The target is the minor capsid protein from Eggerthellaceae.

Target sequence: MIPPIPISVRTSSIRVRKPVESDFGGEYGEPETIENVRFEGVSAMVRDEYRLVDGAKGLLWVDATSKGAFAIPEGSLVSVDGGEWLTAASVAPFKGFGTRIHHWEIQLS

Starting nanobody binder, numbered sequentially along its chain: DVQLQESGGGLVQAGGSLRLSCAASGSISSLIYMGWWRQAPGKEREFVARITSFGYTRLADSVKGRFTISIDSAENTLALQMNRLKPEDTAVYYCFALRGRRYWGQGTQVTVSS

The predicted pose of the binder on its target:
Amino acid sequence: MIPPIPISVRTSSIRVRKPVESDFGGEYGEPETIENVRFEGVSAMVRDEYRLVDGAKGLLWVDATSKGAFAIPEGSLVSVDGGEWLTAASVAPFKGFGTRIHHWEIQLS
Amino acid sequence: DVQLQESGGGLVQAGGSLRLSCAASGSISSLIYMGWWRQAPGKEREFVARITSFGYTRLADSVKGRFTISIDSAENTLALQMNRLKPEDTAVYYCFALRGRRYWGQGTQVTVSS
Repeated sequence: MIPPIPISVRTSSIRVRKPVESDFGGEYGEPETIENVRFEGVSAMVRDEYRLVDGAKGLLWVDATSKGAFAIPEGSLVSVDGGEWLTAASVAPFKGFGTRIHHWEIQLS
Repeated sequence: DVQLQESGGGLVQAGGSLRLSCAASGSISSLIYMGWWRQAPGKEREFVARITSFGYTRLADSVKGRFTISIDSAENTLALQMNRLKPEDTAVYYCFALRGRRYWGQGTQVTVSS
């Protein structure tokens, strides 16, 4: 019932490297691509409007209909449009009606 | 481009209520989120509330429990219900919307007399 985030505002793509289990941490898998996502860079206004974590570089919206979408684990590395690798510091899933995920809101730092 | 027009401001006594509206020129379902900021004389703009096109809301701590933000998709409007108004709520209230870039209305004056 709740429509996807409009494609017209999802103008970015990302590369995601998921953390892999290791005794010392810091290891990551091969990059995976998710297309048709929205990135909003941090500003003083966005920080107040979303109460962003300290050090956040921006907000990322991934719709369940984004091409290649998957539930990005917290701690994953994320590159937006070929930019620097950031960390998925917070991943918040949002459900529509029922149990299906509608989209994720991700703070990148 | 998105054009935004606020209405509903005015003079009200402390303890009273006002409902602000913001009409948008495009479908609000195409926006990332919308909301309200306010600016009292001599102060910086202050965040008030925002709502996503999906209906999730955040209100500033100073207005929680007194203000409610909502969207009417059929009328393509954003509303801010302001209850138990205090003199410190006196400000120009600006509607904003985020779609690719940030858009602002021209503002509506709210004055709360003691």

All structures and binding changes here are computed predictions, not experimental observations.

## Design 1

Would swapping binder Arg58 to Ser raise or lower binding? Lower it sharply, the prediction says. In CDR2, this arginine hydrogen-bonds to the backbone of target Asp48 and rests against target Tyr50 and Arg51. With serine, no reliable binding pose emerges. Losing those contacts probably outweighs any relief from Arg51's like charge.

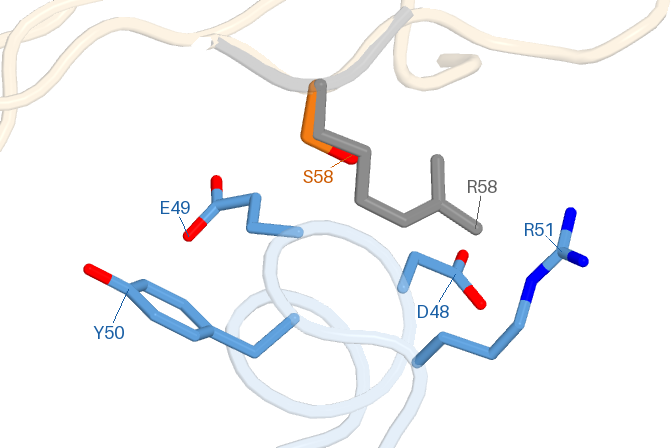
Arg58 (gray) to Ser (orange), overlaid on the earlier pose, with target Asp48, Glu49, Tyr50 and Arg51 in blue. The close-ups each come from a single predicted structure, whose polar contacts are dashed; the description keeps to bonds found in a majority of the models.

## Design 2

Would binder Ile32 to Tyr, Tyr33 to Phe and Arg58 to Leu impair recognition? Yes, predicted recognition suffers badly, and the pose is uncertain. In CDR1, Ile32 originally lies against target Val9, Arg38 and Trp61, while Tyr33 hydrogen-bonds to target Glu49. Phenylalanine lacks the necessary hydroxyl, but any of the swaps could be responsible.

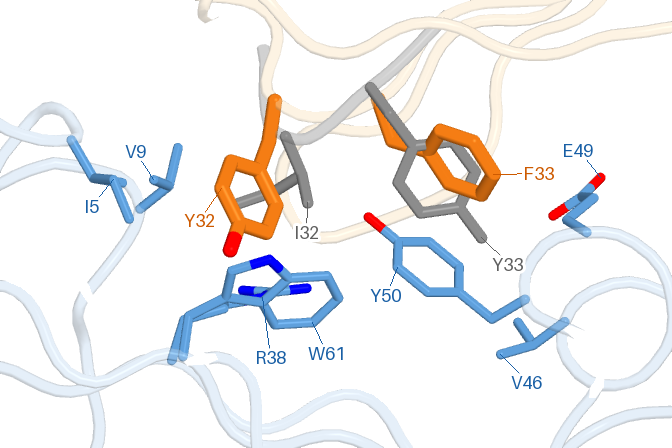
Ile32 to Tyr and Tyr33 to Phe, overlaid near target Val9, Arg38, Glu49 and Trp61.

## Design 3

Does the binder hold on as well with Ser53 to Gly? No, its modelled hold is far weaker, with no dependable pose. This CDR2 serine has no steady target partner, so contacts do not explain the drop.

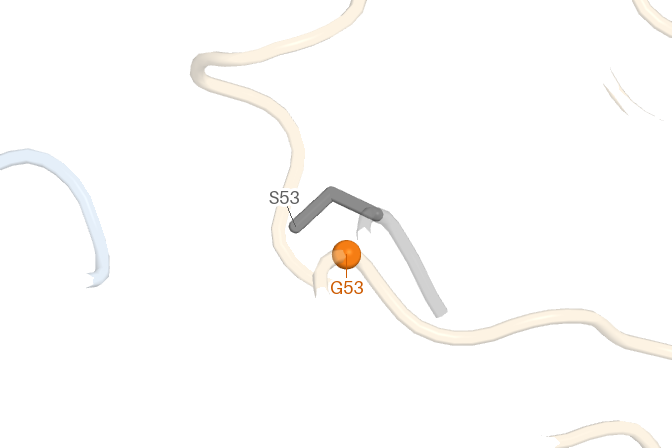
Ser53 to Gly on the earlier pose, with no target residue close enough to draw.

## Design 4

Do binder Ile32 to Val, Tyr56 to Ile and Arg102 to Asn improve binding? No, computed binding is much worse. Tyr56 in CDR2 leans on target Phe94, and Arg102 in CDR3 touches target Met45 and forms a salt bridge with target Glu49. The variant cannot be placed reliably; smaller side chains and the lost charge may both contribute.

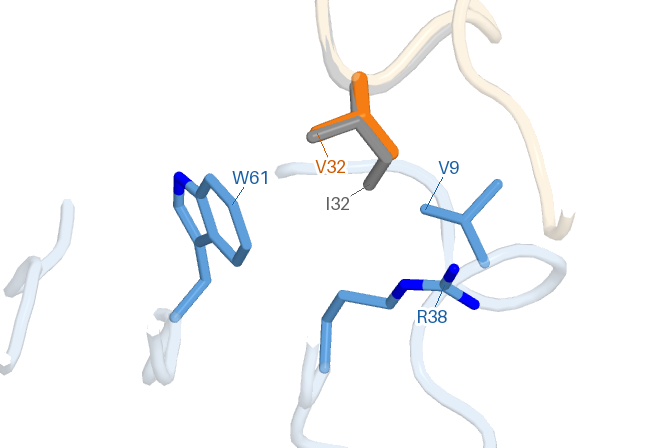
Ile32 to Val, overlaid near target Val9, Arg38 and Trp61.

## Design 5

How does a binder with Leu98 to Ser, Gly100 to Asn and Arg102 to Lys compare with the best design so far? Its predicted affinity falls far short, and its pose is unresolved. Before these CDR3 swaps, Leu98 touches target Glu40 and the Gly100 backbone hydrogen-bonds to target Arg38. Keeping a positive charge at 102 is apparently not enough in this combination.

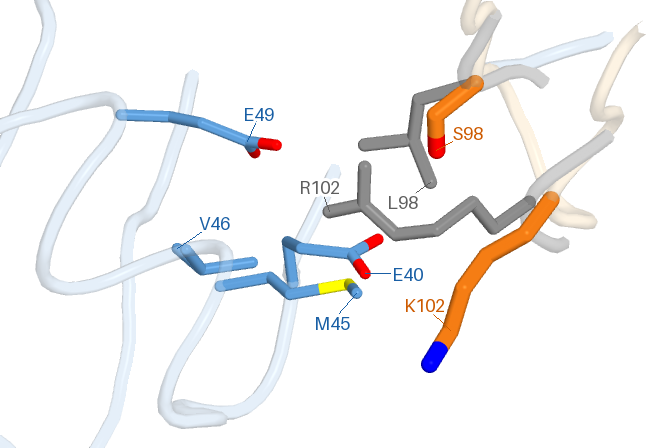
Arg102 to Lys and Leu98 to Ser, overlaid near target Glu40, Met45 and Glu49.

## Design 6

Would binder Ser29 to Gly strengthen or weaken binding? It is expected to weaken it greatly, leaving no trustworthy pose. This CDR1 serine only grazes target Pro6, which hardly explains the loss. Glycine may make the loop too flexible.

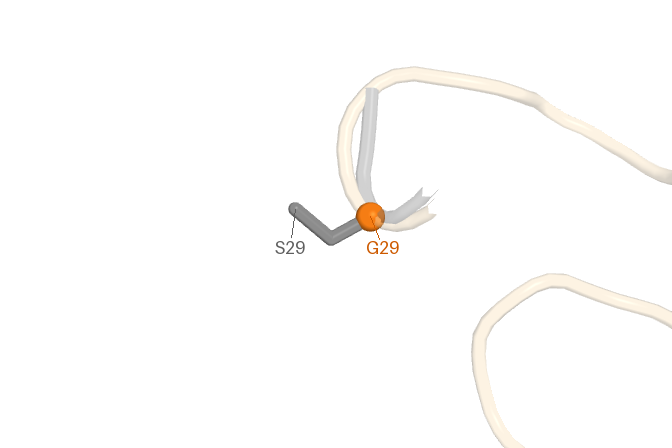
Ser29 to Gly on the earlier pose, with no target residue within drawing range.

## Design 7

Is it true that binder Phe54 to Asn and Arg102 to Phe would impair recognition? Yes, severely, according to the prediction. Phe54 in CDR2 nestles against target Ile2, His102 and His103. The swaps remove both that ring and the charge paired with target Glu49, and either loss could explain why no clear pose emerges.

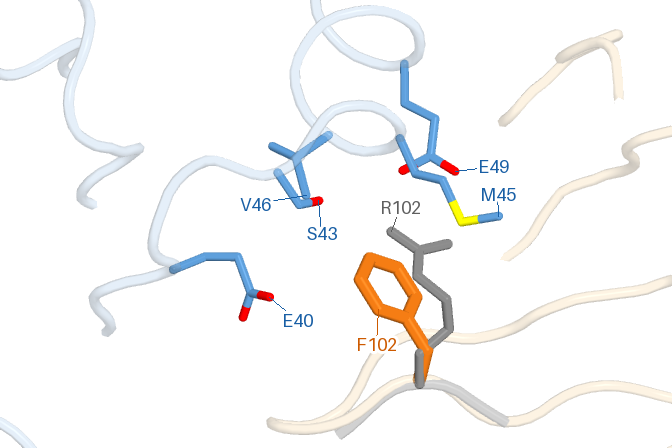
Arg102 to Phe, overlaid near target Glu40, Met45 and Glu49.

## Design 8

Does the binder keep its grip with Arg50 to Ile, Leu98 to Phe and Arg99 to Ser? No, its computed grip is much poorer and its placement uncertain. Binder Arg50 in CDR2 hydrogen-bonds to the backbone of target Glu49, and Arg99 in CDR3 bonds to target Ser8. Isoleucine's side chain cannot hydrogen-bond and serine may be too short, though neither effect is isolated.

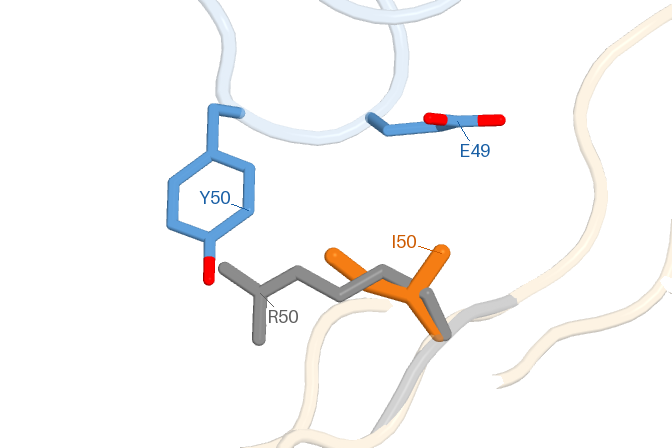
Arg50 to Ile, overlaid near target Glu49 and Tyr50.

## Design 9

Does binder Arg102 to Val make binding better? No, predicted binding falls steeply, with no credible pose. Short, uncharged valine cannot form the salt bridge to target Glu49 and may not reach target Met45. This lone swap suggests that the arginine itself matters.

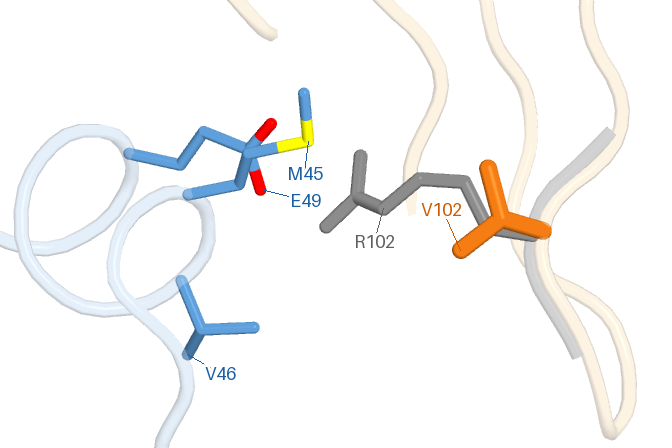
Arg102 to Val, overlaid near target Met45, Val46 and Glu49.

## Design 10

How do binder Leu31 to Phe and Tyr33 to Phe fare against the best design so far? Modelled affinity is far lower, and the pose is doubtful. Leu31 in CDR1 has no steady target contact, whereas Tyr33 lies against target Glu49, Tyr50 and Trp61. Losing its hydrogen bond to Glu49 is a plausible but unproven cause.

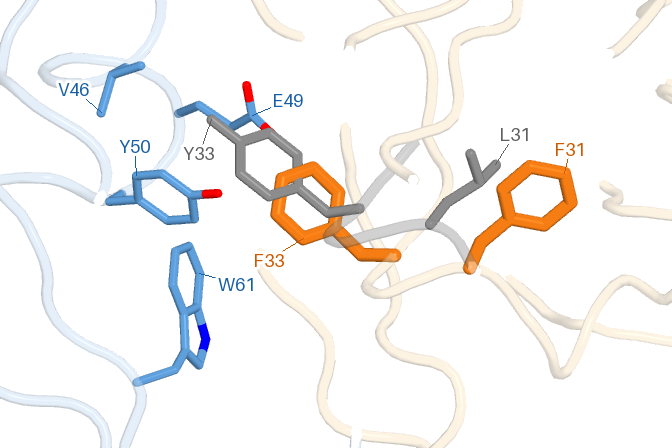
Tyr33 to Phe and Leu31 to Phe, with target Glu49, Tyr50 and Trp61.

## Design 11

Would binder Ser30 to Phe, Tyr33 to Trp and Phe54 to Gln raise or lower binding? They are predicted to lower it greatly. Ser30 in CDR1 only brushes target Pro6 and Val9. Extra bulk in that loop or the lost ring at 54 could be responsible, but there is no reliable pose to check.

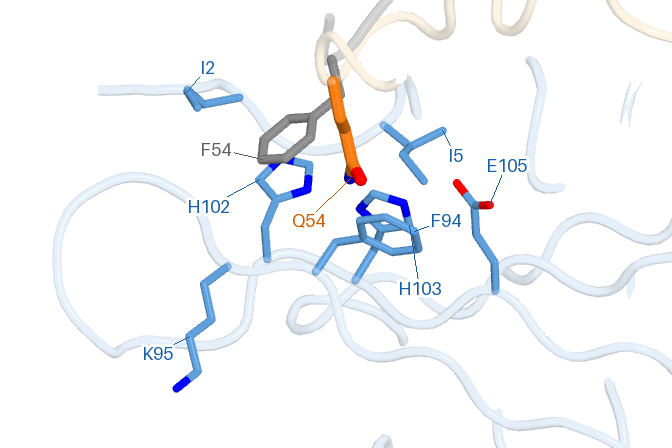
Phe54 to Gln, overlaid near target Ile2, Phe94, His102 and His103.

## Design 12

Would binder Phe54 to Tyr and Tyr56 to Leu impair recognition? No, predicted recognition improves, and this replaces the starting binder as the best design so far.

Where Phe54 meets target Ile2, His102 and His103, Tyr54 meets target Ile5, Phe94 and His103. It also hydrogen-bonds to target Tyr50, Trp61, His103 and Glu105. Leu56 gives up the contact with target Phe94 and only skims Glu105. A ring with a hydroxyl plausibly suits this partly aromatic, partly polar patch, though neither swap is tested alone.

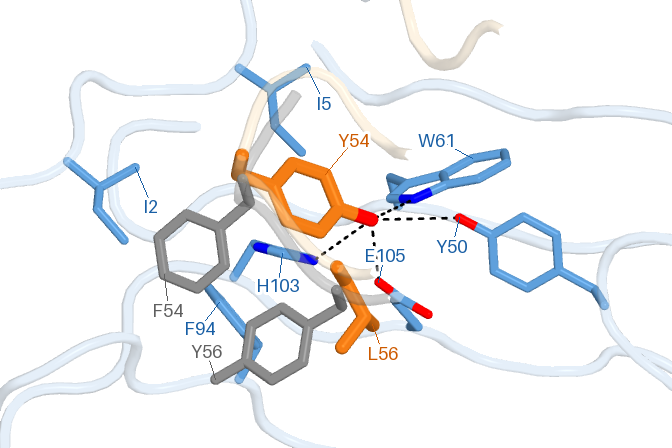
Phe54 to Tyr and Tyr56 to Leu, with target Tyr50, Trp61, Phe94, His103 and Glu105.

## Design 13

Does the binder hold on as well with Thr52 to Ser, Ser53 to Gly and Leu98 to Phe? Yes, its modelled hold is even better, and all three swaps are carried forward.

The pose shifts. In CDR2, Ser52 rests on target Phe94, whereas threonine only grazes target Tyr50, and Gly53 brushes target Ile2. Binder position 98 trades target Glu40 for Trp61, a likely better partner for a nonpolar side chain. Binder Ile32 leaves target Val9, Arg38 and Trp61 for Ile5, Phe94 and His102. No single swap can take the credit, and Gly53, costly alone in design 3, seems to depend on its surroundings.

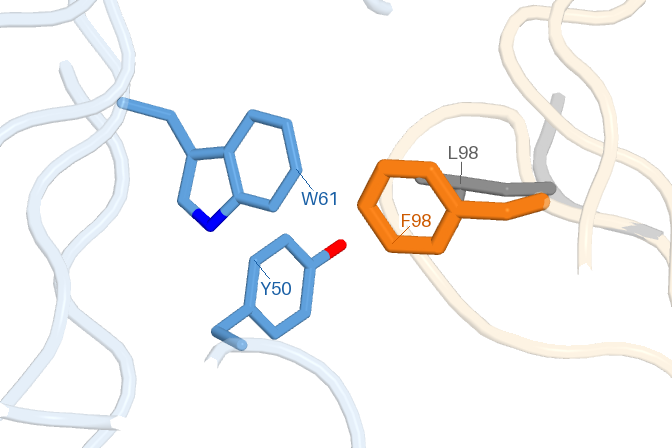
Leu98 to Phe, with the old binder overlaid on the new pose near target Tyr50 and Trp61.

## Design 14

Do binder Ile32 to Met, Tyr33 to Val and Gly53 to Phe improve binding? No, computed binding is far worse, with no convincing pose. In the best design so far, Ile32 fits against target Ile5, Phe94, His102 and His103, while Tyr33 touches target Phe94 and hydrogen-bonds to Glu105. Valine loses both ring and hydroxyl, and the other swaps may disturb the fit.

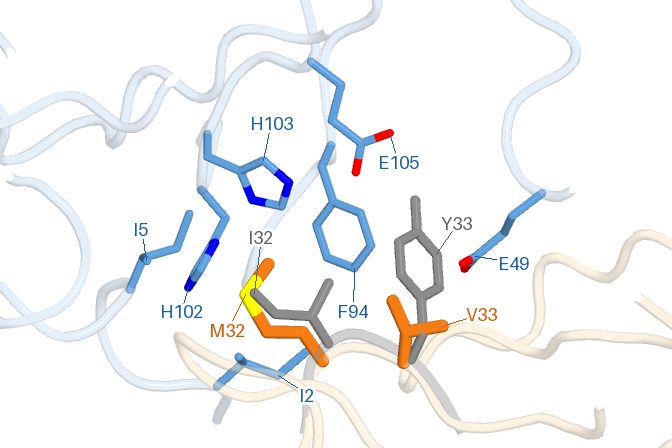
Ile32 to Met and Tyr33 to Val, overlaid near target Ile5, Phe94, His103 and Glu105.

## Design 15

How does a binder with Leu31 to Ala and Gly100 to Asn compare with the best design so far? It trails badly in predicted affinity and cannot be placed with confidence. Leu31 merely skims target Ile2, but the Gly100 backbone hydrogen-bonds to target Arg38. That bond may need a backbone shape that glycine adopts easily, although Gly100 is never swapped alone.

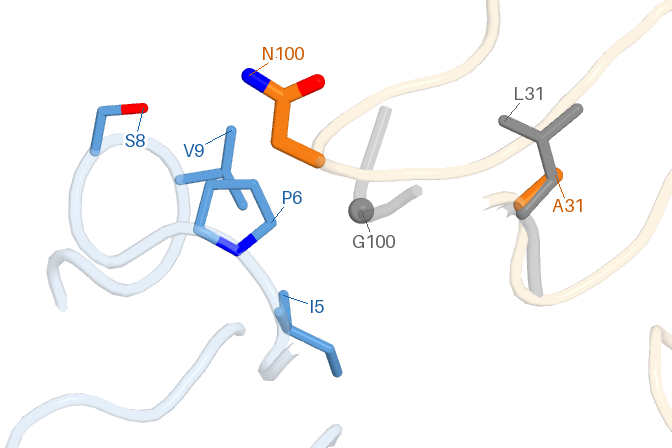
Gly100 to Asn and Leu31 to Ala, overlaid near target Ile5, Pro6, Ser8 and Val9.

## Design 16

Would binder Leu31 to Val and Tyr33 to Arg raise or lower binding? A large fall is expected. Val31 grazes target Ile2 just as leucine does. Arg33 gains a salt bridge to target Glu105 but loses tyrosine's packing against target Phe94 and Glu105, and binder Arg50 stops resting on target Glu49. The new charge pair apparently cannot make up for the lost fit.

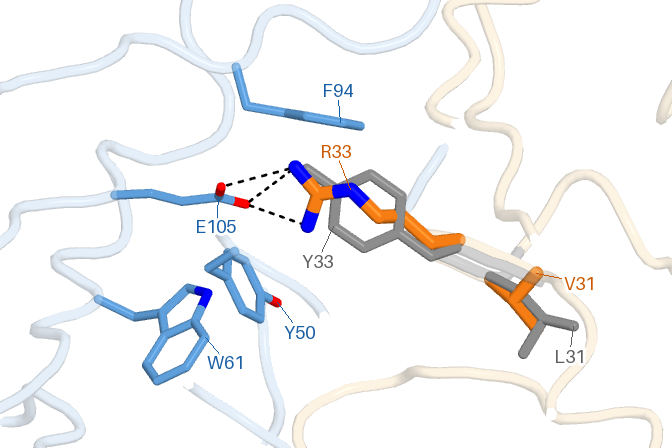
Tyr33 to Arg and Leu31 to Val, with target Tyr50, Trp61, Phe94 and Glu105.

## Design 17

Is it true that binder Tyr33 to Phe, Arg58 to Gly and Arg102 to Lys would impair recognition? Yes, modelled recognition deteriorates sharply, and the pose is unclear. Phe33 lacks the hydroxyl for target Glu105, Gly58 has no side chain to lay against target Arg51, and Lys102 may not reproduce arginine's salt bridges to target Glu40 and Glu49. Any of these could contribute.

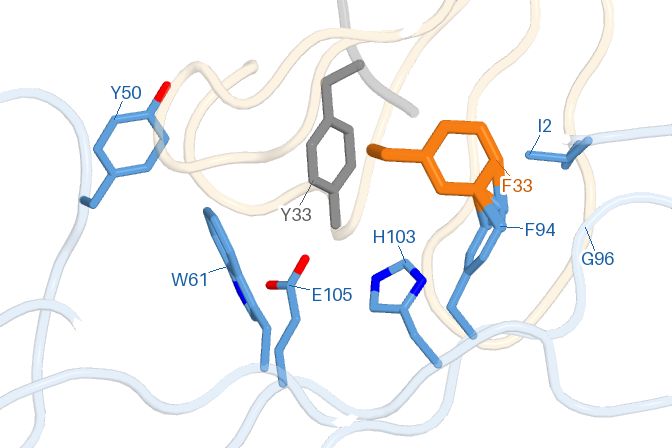
Tyr33 to Phe, with target Tyr50, Trp61, Phe94 and Glu105.

## Design 18

Does the binder keep its hold with Tyr54 to Arg and Arg99 to Leu? No, its predicted hold is much weaker. Tyr54 by now lies against target Ile2, Phe94, Lys95 and Gly96 and bonds to the Ile2 backbone. Arg54 bonds to the Gly96 backbone instead and loses Ile2 and Phe94.

Leu99 gives up a hydrogen bond to the backbone of target Pro4 and scarcely reaches Pro6, while binder Phe96 parts from target Glu49. The damage may come from both loops.

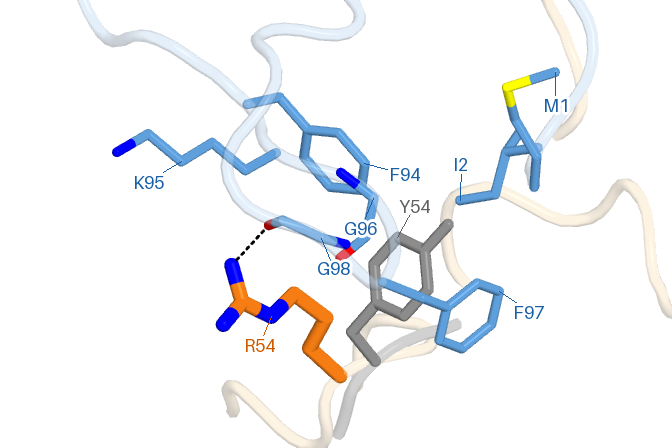
Tyr54 to Arg, with target Ile2, Phe94, Lys95 and Gly96.

## Design 19

Does binder Leu31 to Phe make binding better? Yes, computed binding goes up, and the swap is kept. Like leucine, phenylalanine only brushes target Ile2, so its own contacts do not explain the gain. Elsewhere, binder Tyr33 gains contact with target Trp61 and binder Arg99 loses contact with target Pro6, suggesting an indirect adjustment. Design 10 has the same swap, but in the starting binder and without Tyr33's hydroxyl, which may account for the difference.

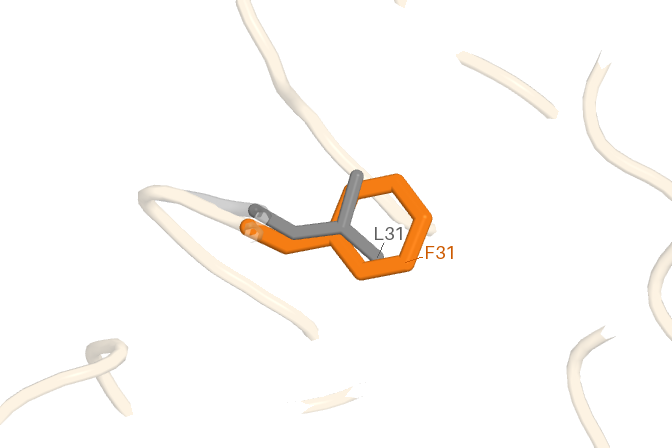
Leu31 to Phe, with no target residue near enough to draw.

## What does this target want from a binder?

Design 19 is the best overall, with far better predicted binding than the start. It carries Leu31 to Phe, Thr52 to Ser, Ser53 to Gly, Phe54 to Tyr, Tyr56 to Leu and Leu98 to Phe.

Final sequence: DVQLQESGGGLVQAGGSLRLSCAASGSISSFIYMGWWRQAPGKEREFVARISGYGLTRLADSVKGRFTISIDSAENTLALQMNRLKPEDTAVYYCFAFRGRRYWGQGTQVTVSS

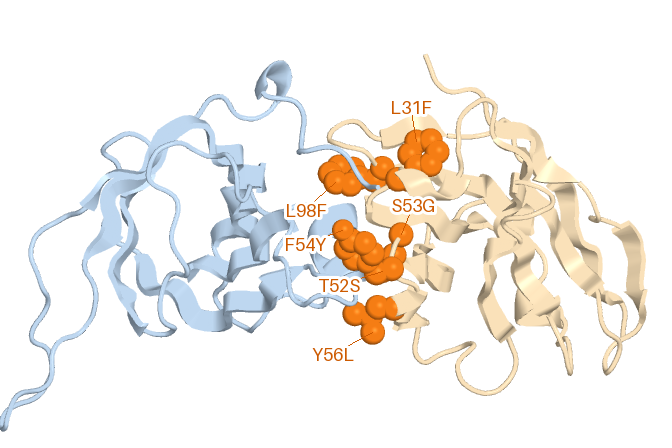
The final complex, with the target pale blue, the binder pale orange and side chains that differ from the start as orange spheres.

The predictions favor aromatic and nonpolar side chains around target Phe94 and Trp61. Binder Ile32, Tyr33 and Tyr54, along with small Ser52, meet Phe94, while Tyr33 and Phe98 meet Trp61. Tyrosine seems suited to position 33 because it also hydrogen-bonds to target Glu105.

Around the target's acidic Asp48 and Glu49, they favor arginine. Binder Arg50 and Arg102 form salt bridges with Glu49, and binder Arg58 bonds to the backbone of both. The binder's framework, never varied here, adds Trp37, Phe47 and Trp104 against the target stretch from Met45 to Glu49, and pairs Asp61 with target Arg51.

The predictions argue against serine at binder position 58, valine at 102 and glycine at 29, each costly alone in the starting binder. Less directly, the combined swaps warn against replacing binder Gly100, removing the hydroxyl of Tyr33, or trading the rings at 33 and 54 for a positive charge.